# Substitutions in a nanobody against a methyltransferase

The target was an S-adenosyl-L-methionine-dependent methyltransferase.

Target sequence: MNVTNEINKILNIKDSYQAPQKIMDILCGDRDKRDEVFKQFLELFKYDVTFDWFHEYFQDEHADRKKKKQDFTPQSISKLLSSMVSDEDGTYYEPAAGTGGILIQKWNDDRMKHSPFEYMPSFYFYAAEELSDRTIPFLLFNMLIRGMNGLVVQCDVLTREAYGAWFIQNDDNDHFHFSSLNKLPPNEMIERELNVTFVEDNYLDIMQTTEWPEWLGDVNECIPS

Starting nanobody: QVQLQESGGGLVQPGGSLRLSCAASGFLLFLYAMSWVRQAPGEGREWVSGINPYIGRTDYADSVKGRFTIARDNVKNTLYLLMDSLKSDDTAVYYCAKGPRGSRSLRGLEYDSWGQGTQVTVSS

Structure prediction before any mutation:
Amino acid sequence: MNVTNEINKILNIKDSYQAPQKIMDILCGDRDKRDEVFKQFLELFKYDVTFDWFHEYFQDEHADRKKKKQDFTPQSISKLLSSMVSDEDGTYYEPAAGTGGILIQKWNDDRMKHSPFEYMPSFYFYAAEELSDRTIPFLLFNMLIRGMNGLVVQCDVLTREAYGAWFIQNDDNDHFHFSSLNKLPPNEMIERELNVTFVEDNYLDIMQTTEWPEWLGDVNECIPS
Amino acid sequence: QVQLQESGGGLVQPGGSLRLSCAASGFLLFLYAMSWVRQAPGEGREWVSGINPYIGRTDYADSVKGRFTIARDNVKNTLYLLMDSLKSDDTAVYYCAKGPRGSRSLRGLEYDSWGQGTQVTVSS
């Protein structure tokens, strides 16, 4: 049985053309059902998280993208997030990240700089930009399943027109746990902070993070004056 | 418009604990170096703790190290200071302070925004 058919079975779809929307629905839906799907993918790929499982699966959708992305210059984009692009402090920025193949390689290199007992997800922060509404679900999937901390913006890297933004957080700071997906509102403050202009944003307003770390106690139980 | 609003201060006995909160609006908290700074009566402002942008590396003044914990909730856009083993010397007004965009230093920072402060009083 080929890998494409196995992915389609896990997603409960007939054709890989349906995958972007189905994945997005899963990511934004019930957290327990999302995590069950993640576990099925981990099992399918024998827990080999070192590469982008969707590269060949989604390759036909990428053909038009290759034709459109002939030239990419870091100067127009790196100015925007230049304070984040420093390997010394554990930050990484990738414009036009696609499904995240290069981002996954960087993430794997980062974690392998440490012993398994030393590494914590909180050492690193990954920011990525991608325009395609059909590609964004795979990028988010790839980052969430690997327990990354990061920021994803669906935008045109050059015009800065945006369609959605998410904050991704490993709430438990545990590299064996999946990240929470948390939608950023498309308001003026977010536009200024990310240097984007939201043209539209039709994504669900979800927040999967825990409200407060258990070891700090319940913030709502603090004694009011 | 940038606003910082502290809460959680109060009266506590020596050895007690408090949790301070700083609700941020008008900016994304994780893009900036953030600090807690305190001011005791008749004294200058003293840096207490800071957290760097993005990955959230922390640093503490020697006087509070091991007793205080700074934390940041990036989704709720809120900064915290968990204070344990409080001493009378910790009595002060505690301020949340925002560094300028692009600063990554946690010490010697010129802050561009401040909260109104919350009073912490440690007395027997």
């Amino acid at each position: 049985m080929n890998v494409t058919n196995e992915i389609n079975k896990i997603l409960n779809i007939k054709d890989s053309y349906q995958a972007p929307q189905k994945i997005m629905d899963i990511l934004c839906g019930d957290r327990d059902k999302r995590d069950e799907v993640f576990k099925q993918f981990l099992e399918l790929f024998k827990y080999d998280v070192t590469f982008d499982w969707f590269h060949e699966y989604f390759q036909d959708e990428h053909a038009d993208r290759k034709k459109k992305k002939q030239d990419f210059t870091p100067q127009s984009i790196s100015k925007l997030l230049s304070s984040m692009v420093s390997d010394e402090d554990g930050t990484y920025y990738e414009p036009a990240a696609g499904t995240g193949g290069i981002l996954i390689q960087k993430w794997n290199d980062d974690r392998m700089k440490h012993s398994p007992f030393e590494y914590m997800p909180s050492f690193y922060f990954y920011a990525a930009e991608e325009l395609s509404d059909r590609t964004i679900p795979f990028l988010l999937f790839n980052m969430l399943i690997r327990g990354m901390n990061g920021l994803v913006v669906q935008c045109d890297v050059l015009t800065r027109e945006a369609y959605g933004a998410w904050f991704i957080q490993n709430d438990d700071n545990d590299h064996f746990h999946f990240s929470s997906l948390n939608k950023l509102p498309p308001n003026e403050m977010i536009e200024r902070e990310l240097n984007v202009t939201f043209v539209e944003d039709n994504y669900l307003d979800i927040m999967q993070t825990t409200e407060w770390p258990e070891w700090l106690g319940d913030v709502n139980e603090c004694i009011p004056s | 418009q940038v606003q910082l609003q502290e809460s959680g201060g109060g009266l506590v006995q020596p050895g007690g604990s408090l949790r301070l909160s700083c609700a941020a609006s008008g900016f994304l908290l994780f893009l900036y170096a953030m600090s807690w700074v305190r001011q005791a009566p008749g004294e200058g402002r003293e840096w207490v703790s800071g957290i760097n942008p993005y990955i959230g590396r922390t640093d503490y003044a020697d006087s509070v190290k091991g007793r205080f914990t700074i934390a940041r909730d990036n989704v709720k856009n809120t900064l915290y200071l968990l204070m344990d083993s409080l001493k009378s010397d910790d009595t002060a007004v505690y301020y949340c302070a925002k560094g300028p965009r692009g600063s990554r230093s946690l010490r010697g920072l010129e802050y561009d925004s401040w909260g109104q402060g919350t009073q912490v009083t440690v007395s027997s």

All structures and binding outcomes described here were computational predictions, not measurements.

## 1. F27→Q + R101→H

The sequence containing F27→Q + R101→H was predicted to bind far more loosely than the starting design, which remained the running best. Binder R101, in CDR3, had formed a salt bridge with target E193 and a hydrogen bond to its backbone, while F27, in CDR1, had only grazed target M189 and E193. The variant could not be placed reliably. A shorter, mostly neutral histidine would probably lose the salt bridge, but the effects of the substitutions were not separated.

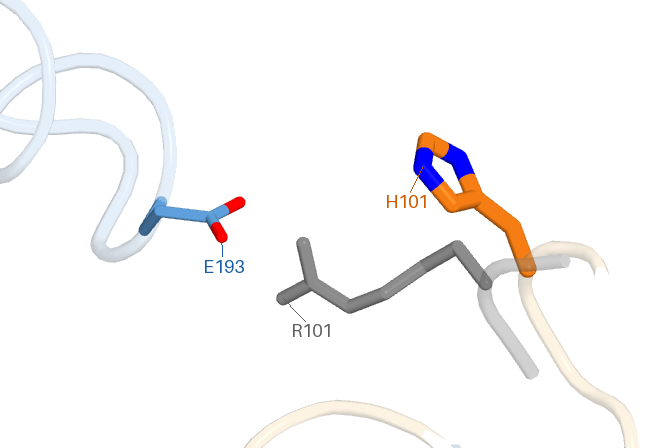
R101→H beside target E193, with the variant superimposed on the earlier pose, the old side chain gray, the new one orange and the target blue. Throughout, dashed lines are the polar contacts of just the one model drawn; some don't hold up in repeat predictions, and the text doesn't count them.

## 2. L31→S

Predicted affinity after L31→S was greatly reduced. In CDR1, L31 had rested against target E193, and with serine no convincing binding arrangement emerged. The small polar side chain may have left that space poorly filled.

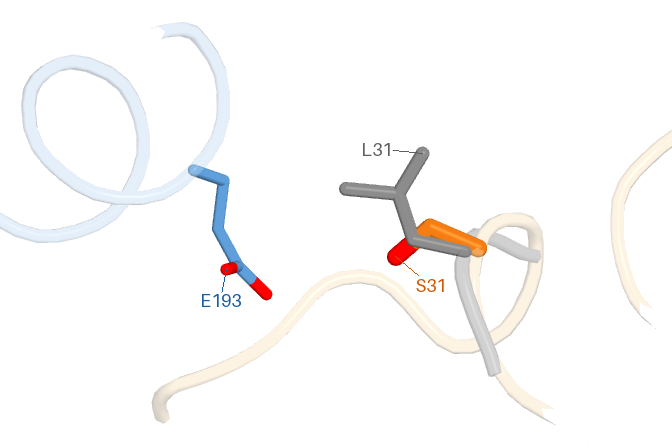
L31→S near target E193, overlaid on the earlier pose.

## 3. F27→P

F27→P yielded a much looser predicted binder, whose position on the target was uncertain. The faint contacts of F27 with target M189 and E193 did not explain so large a loss. Proline may have distorted CDR1, or the aromatic ring may have supported the loop's shape.

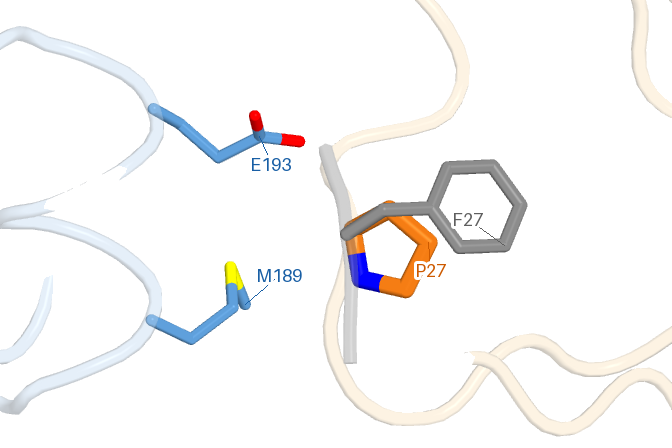
F27→P near target M189 and E193, overlaid on the earlier pose.

## 4. I55→G

Under I55→G, the modelled interface became much stronger, and this variant became the running best. In CDR2, I55 had lain against target D89, G90, F123 and Y124, whereas glycine merely brushed target S122. Elsewhere, binder framework residue D73 and the backbone of its neighbour N74 gained hydrogen bonds to target Q169. Removing a branched side chain, or freeing the backbone, plausibly let the nanobody settle into a better fit.

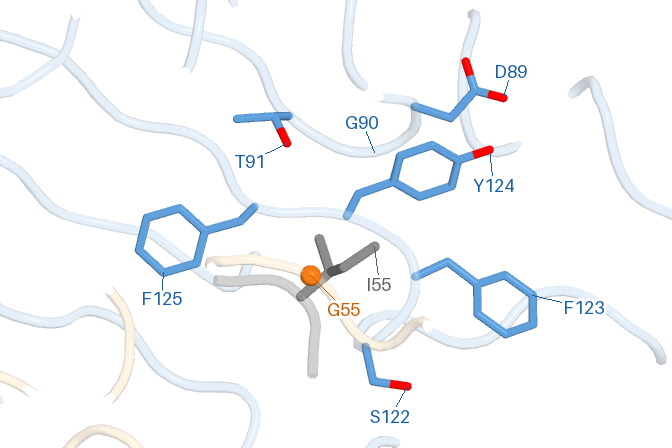
I55→G among target D89 to T91 and S122 to F125.

## 5. N52→K + G56→S

The sequence adding N52→K + G56→S was predicted to bind more tightly, and both CDR2 substitutions joined I55→G in the running best. N52 had made no consistent contact, but the longer, positively charged lysine reached target D89 and formed a salt bridge. Where G56 had skimmed target S122, serine sat against it and hydrogen-bonded to its backbone.

In the binder framework, R19 gained contact with target L216 and Y80 with target W215, while L82 lost contact with target L216. The salt bridge was a plausible source of the gain, although neither substitution was made alone.

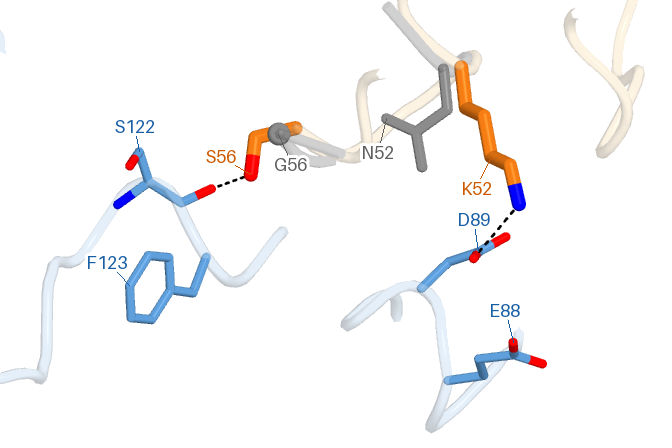
N52→K + G56→S with target E88, D89, S122 and F123.

## 6. L28→F

Computed affinity after L28→F fell far below that of the running best. In CDR1, L28 had nestled among target M189, I190, E193 and L194, with its backbone hydrogen-bonded to E193. Phenylalanine kept that bond but left M189 and reached target L184, W215 and L216.

The nanobody shifted, separating binder Y54 from target S83 and M84, and binder R19 from target W212. The larger ring apparently fitted only at the expense of other parts of the interface.

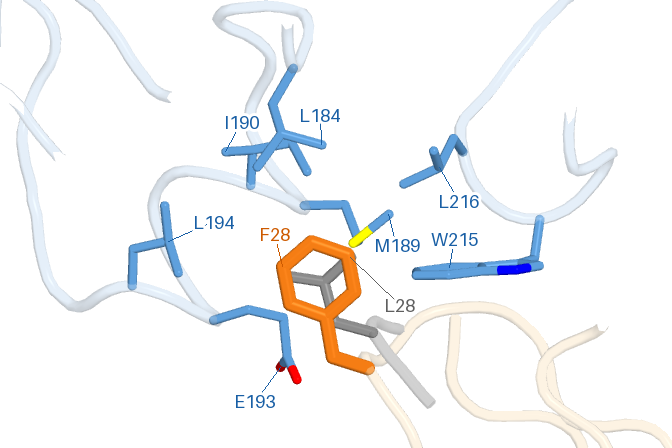
L28→F among target L184, M189, I190, E193, L194, W215 and L216.

## 7. L31→I + Y32→L

L31→I + Y32→L, applied to the running best, yielded a binder expected to hold far more loosely. Both original CDR1 residues had leaned on target E193, and Y32 had also hydrogen-bonded to it. No dependable complex was obtained. Loss of the tyrosine hydroxyl, the altered branching at position 31, or both could have been responsible.

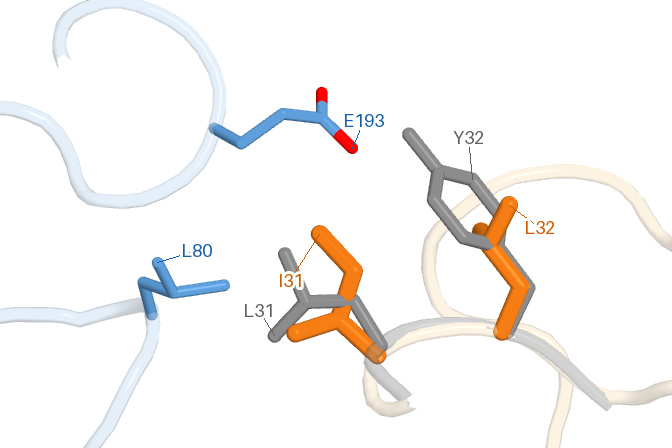
L31→I + Y32→L near target L80 and E193, overlaid on the earlier pose.

## 8. L31→Y + R101→H

Under L31→Y + R101→H, the predicted interface became much weaker. Binder L31 had touched target E193, while binder R101 had paired with its charge, bonded to its backbone and lain against target L80. The variant had no well-defined placement. Added bulk and lost charge may both have mattered, though R101→H was again not isolated.

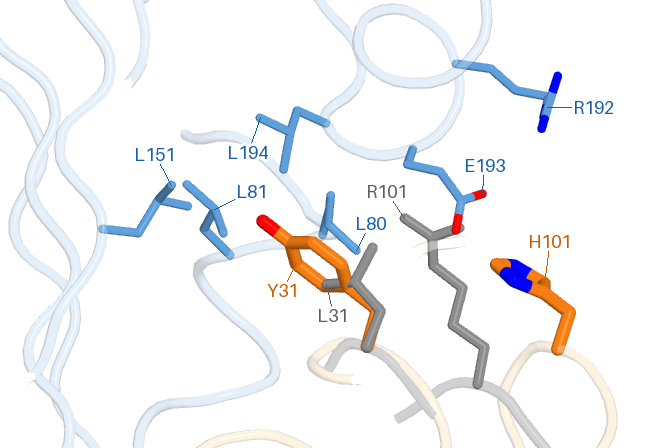
L31→Y + R101→H near target L80, L81, L151 and R192 to L194, overlaid on the earlier pose.

## 9. L31→F

The sequence containing L31→F was modelled as binding far more loosely. The ring kept leucine's contact with target E193 and added target L194, but the nanobody moved. Binder L28 lost its own contact with L194, and binder R19 and V75 parted from target L216 and F167, respectively. Together with the serine result, this suggested that position 31 needed something close to leucine's size and shape.

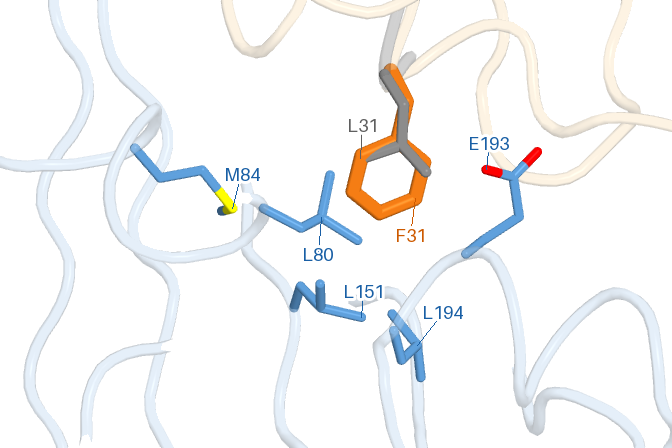
L31→F with target L80, M84, L151, E193 and L194.

## 10. F30→L + R104→I

Predicted affinity after F30→L + R104→I was reduced. In CDR1, leucine retained the contacts of F30 with target F125 and F167. In CDR3, R104 had formed a salt bridge with target D89 and hydrogen bonds to the backbone of target S83 and M84, whereas isoleucine scarcely reached S83 and D89.

Binder S56 also lost its bond to target S122, and binder Y80 left target W215, despite new packing by binder L28, Y54 and S56. Losing the arginine's polar interactions seemed the likelier cause, but F30→L could not be excluded.

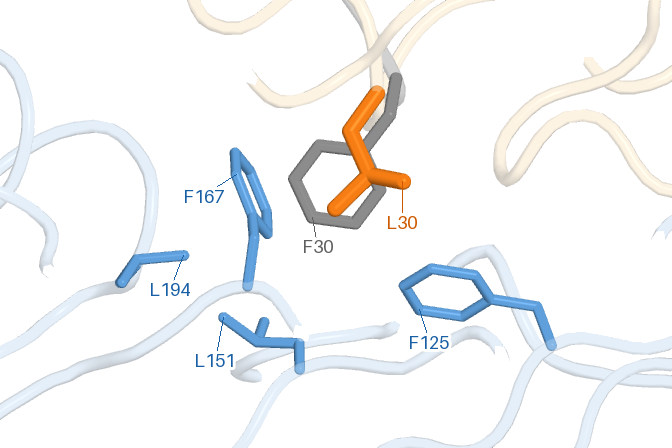
F30→L with target F125, L151, F167 and L194.

## 11. L28→I

L28→I yielded a far looser binder in the prediction. Isoleucine preserved the backbone hydrogen bond and the contacts with target I190, E193 and L194, but missed M189. Binder R19 and Y80 came away from target L216 and W215, and binder R104 lost its bond to target S83. Since leucine and isoleucine are isomers, shape appeared to matter here as well as size.

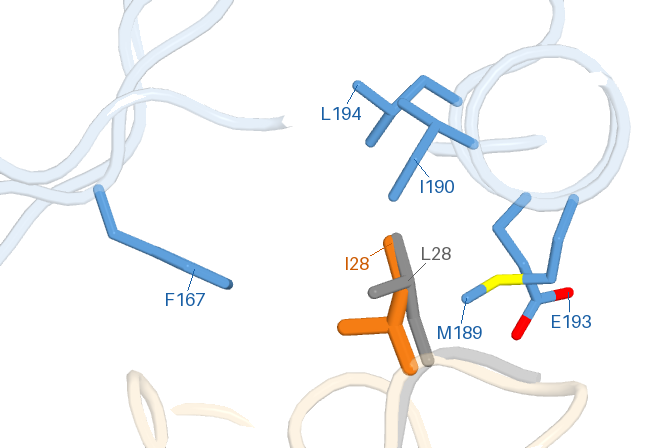
L28→I with target F167, M189, I190, E193 and L194.

## 12. L31→R + R57→N

Under L31→R + R57→N, the computed interface became much weaker. Arginine at position 31 stayed against target E193, adding a salt bridge and a hydrogen bond to its backbone. In CDR2, asparagine traded the bonds from R57 to the backbone of target E88 and F123 for a hydrogen bond to target D89. Binder R19, Y54 and V75 lost contacts with target L216, S83 and M207, respectively. Crowding at position 31 or the loss of R57 may have outweighed the new charge pair.

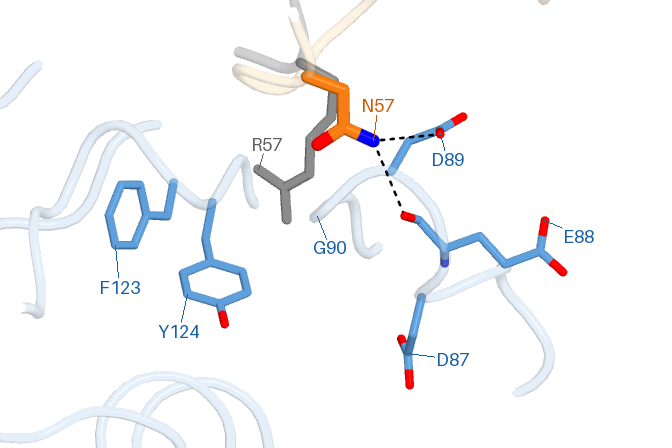
R57→N with target D87 to G90, F123 and Y124.

## 13. S56→A

The sequence containing S56→A was predicted to bind about as tightly as the running best, which kept its serine. Alanine still touched target S122 but lacked the hydroxyl that had bonded to its backbone. That bond therefore seemed to contribute little, so the gain in variant 5 more likely came from K52, simple packing at position 56, or both.

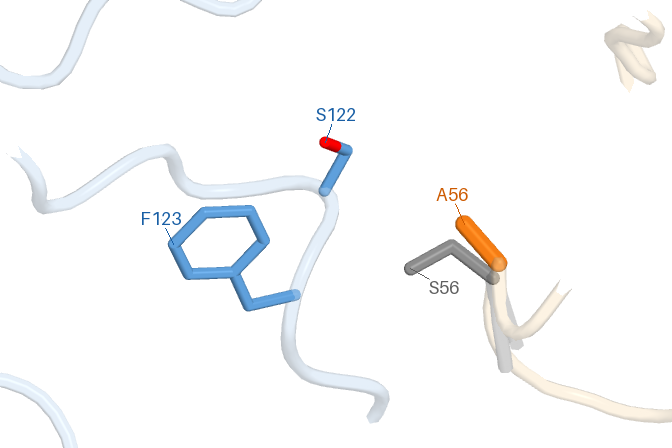
S56→A beside target S122 and F123.

## 14. F27→V + Y54→D

Expected affinity after F27→V + Y54→D dropped sharply. In CDR2, Y54 had hydrogen-bonded to target S83 and rested on target M84 and T91, while binder F27 had made only glancing contacts. No trustworthy pose resulted. Aspartate removed an aromatic surface and may have been repelled by nearby target D89, but valine could also have disturbed CDR1.

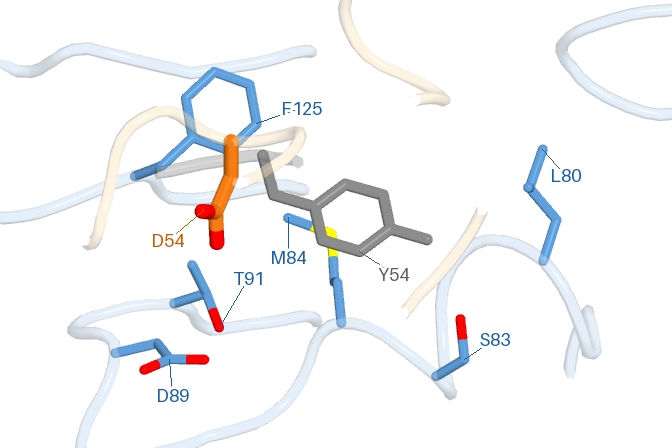
Y54→D near target L80, S83, M84, D89, T91 and F125, overlaid on the earlier pose.

## The best design and what the target favored

The best design was variant 5, carrying N52→K + I55→G + G56→S. It was predicted to bind far better than the starting nanobody, through a confidently modelled interface.

Final sequence: QVQLQESGGGLVQPGGSLRLSCAASGFLLFLYAMSWVRQAPGEGREWVSGIKPYGSRTDYADSVKGRFTIARDNVKNTLYLLMDSLKSDDTAVYYCAKGPRGSRSLRGLEYDSWGQGTQVTVSS

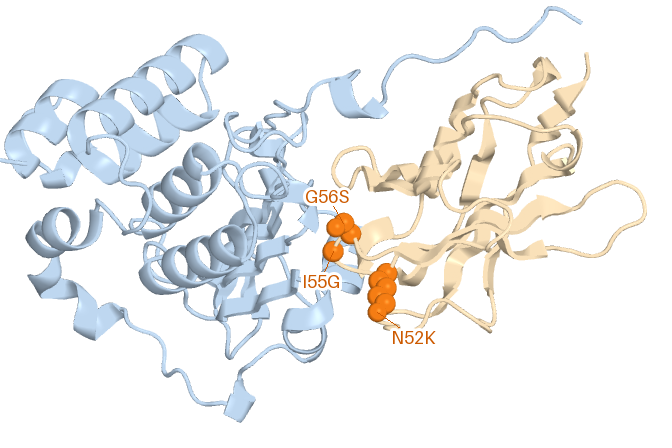
The final complex, with the target pale blue, the binder pale orange and the side chains that differ from the start as orange spheres.

The predictions favored a binder that surrounded target E193 with leucines at 28 and 31, a hydrogen-bonding tyrosine at 32 and arginine at 101. Near target D89, they favored positive side chains at binder positions 52, 57 and 104, alongside tyrosine at 54, glycine at 55 and a small residue at 56. Single substitutions supported the leucines, the glycine and the tolerance of serine or alanine at 56; the other preferences rested on paired changes.

Binder F30 covered target F125 and F167. The framework also carried part of the interface, with D73 to K76 near target Q169 and T209, and R19 and Y80 against the hydrophobic patch around target W215, although these framework positions were never varied.

The predictions disfavored proline at 27, resizing or rebranching the leucines at 28 and 31, and variants that removed the interface arginines. Above all, they favored side chains that preserved the fit of the whole nanobody over bulkier ones that gained local contacts while breaking others.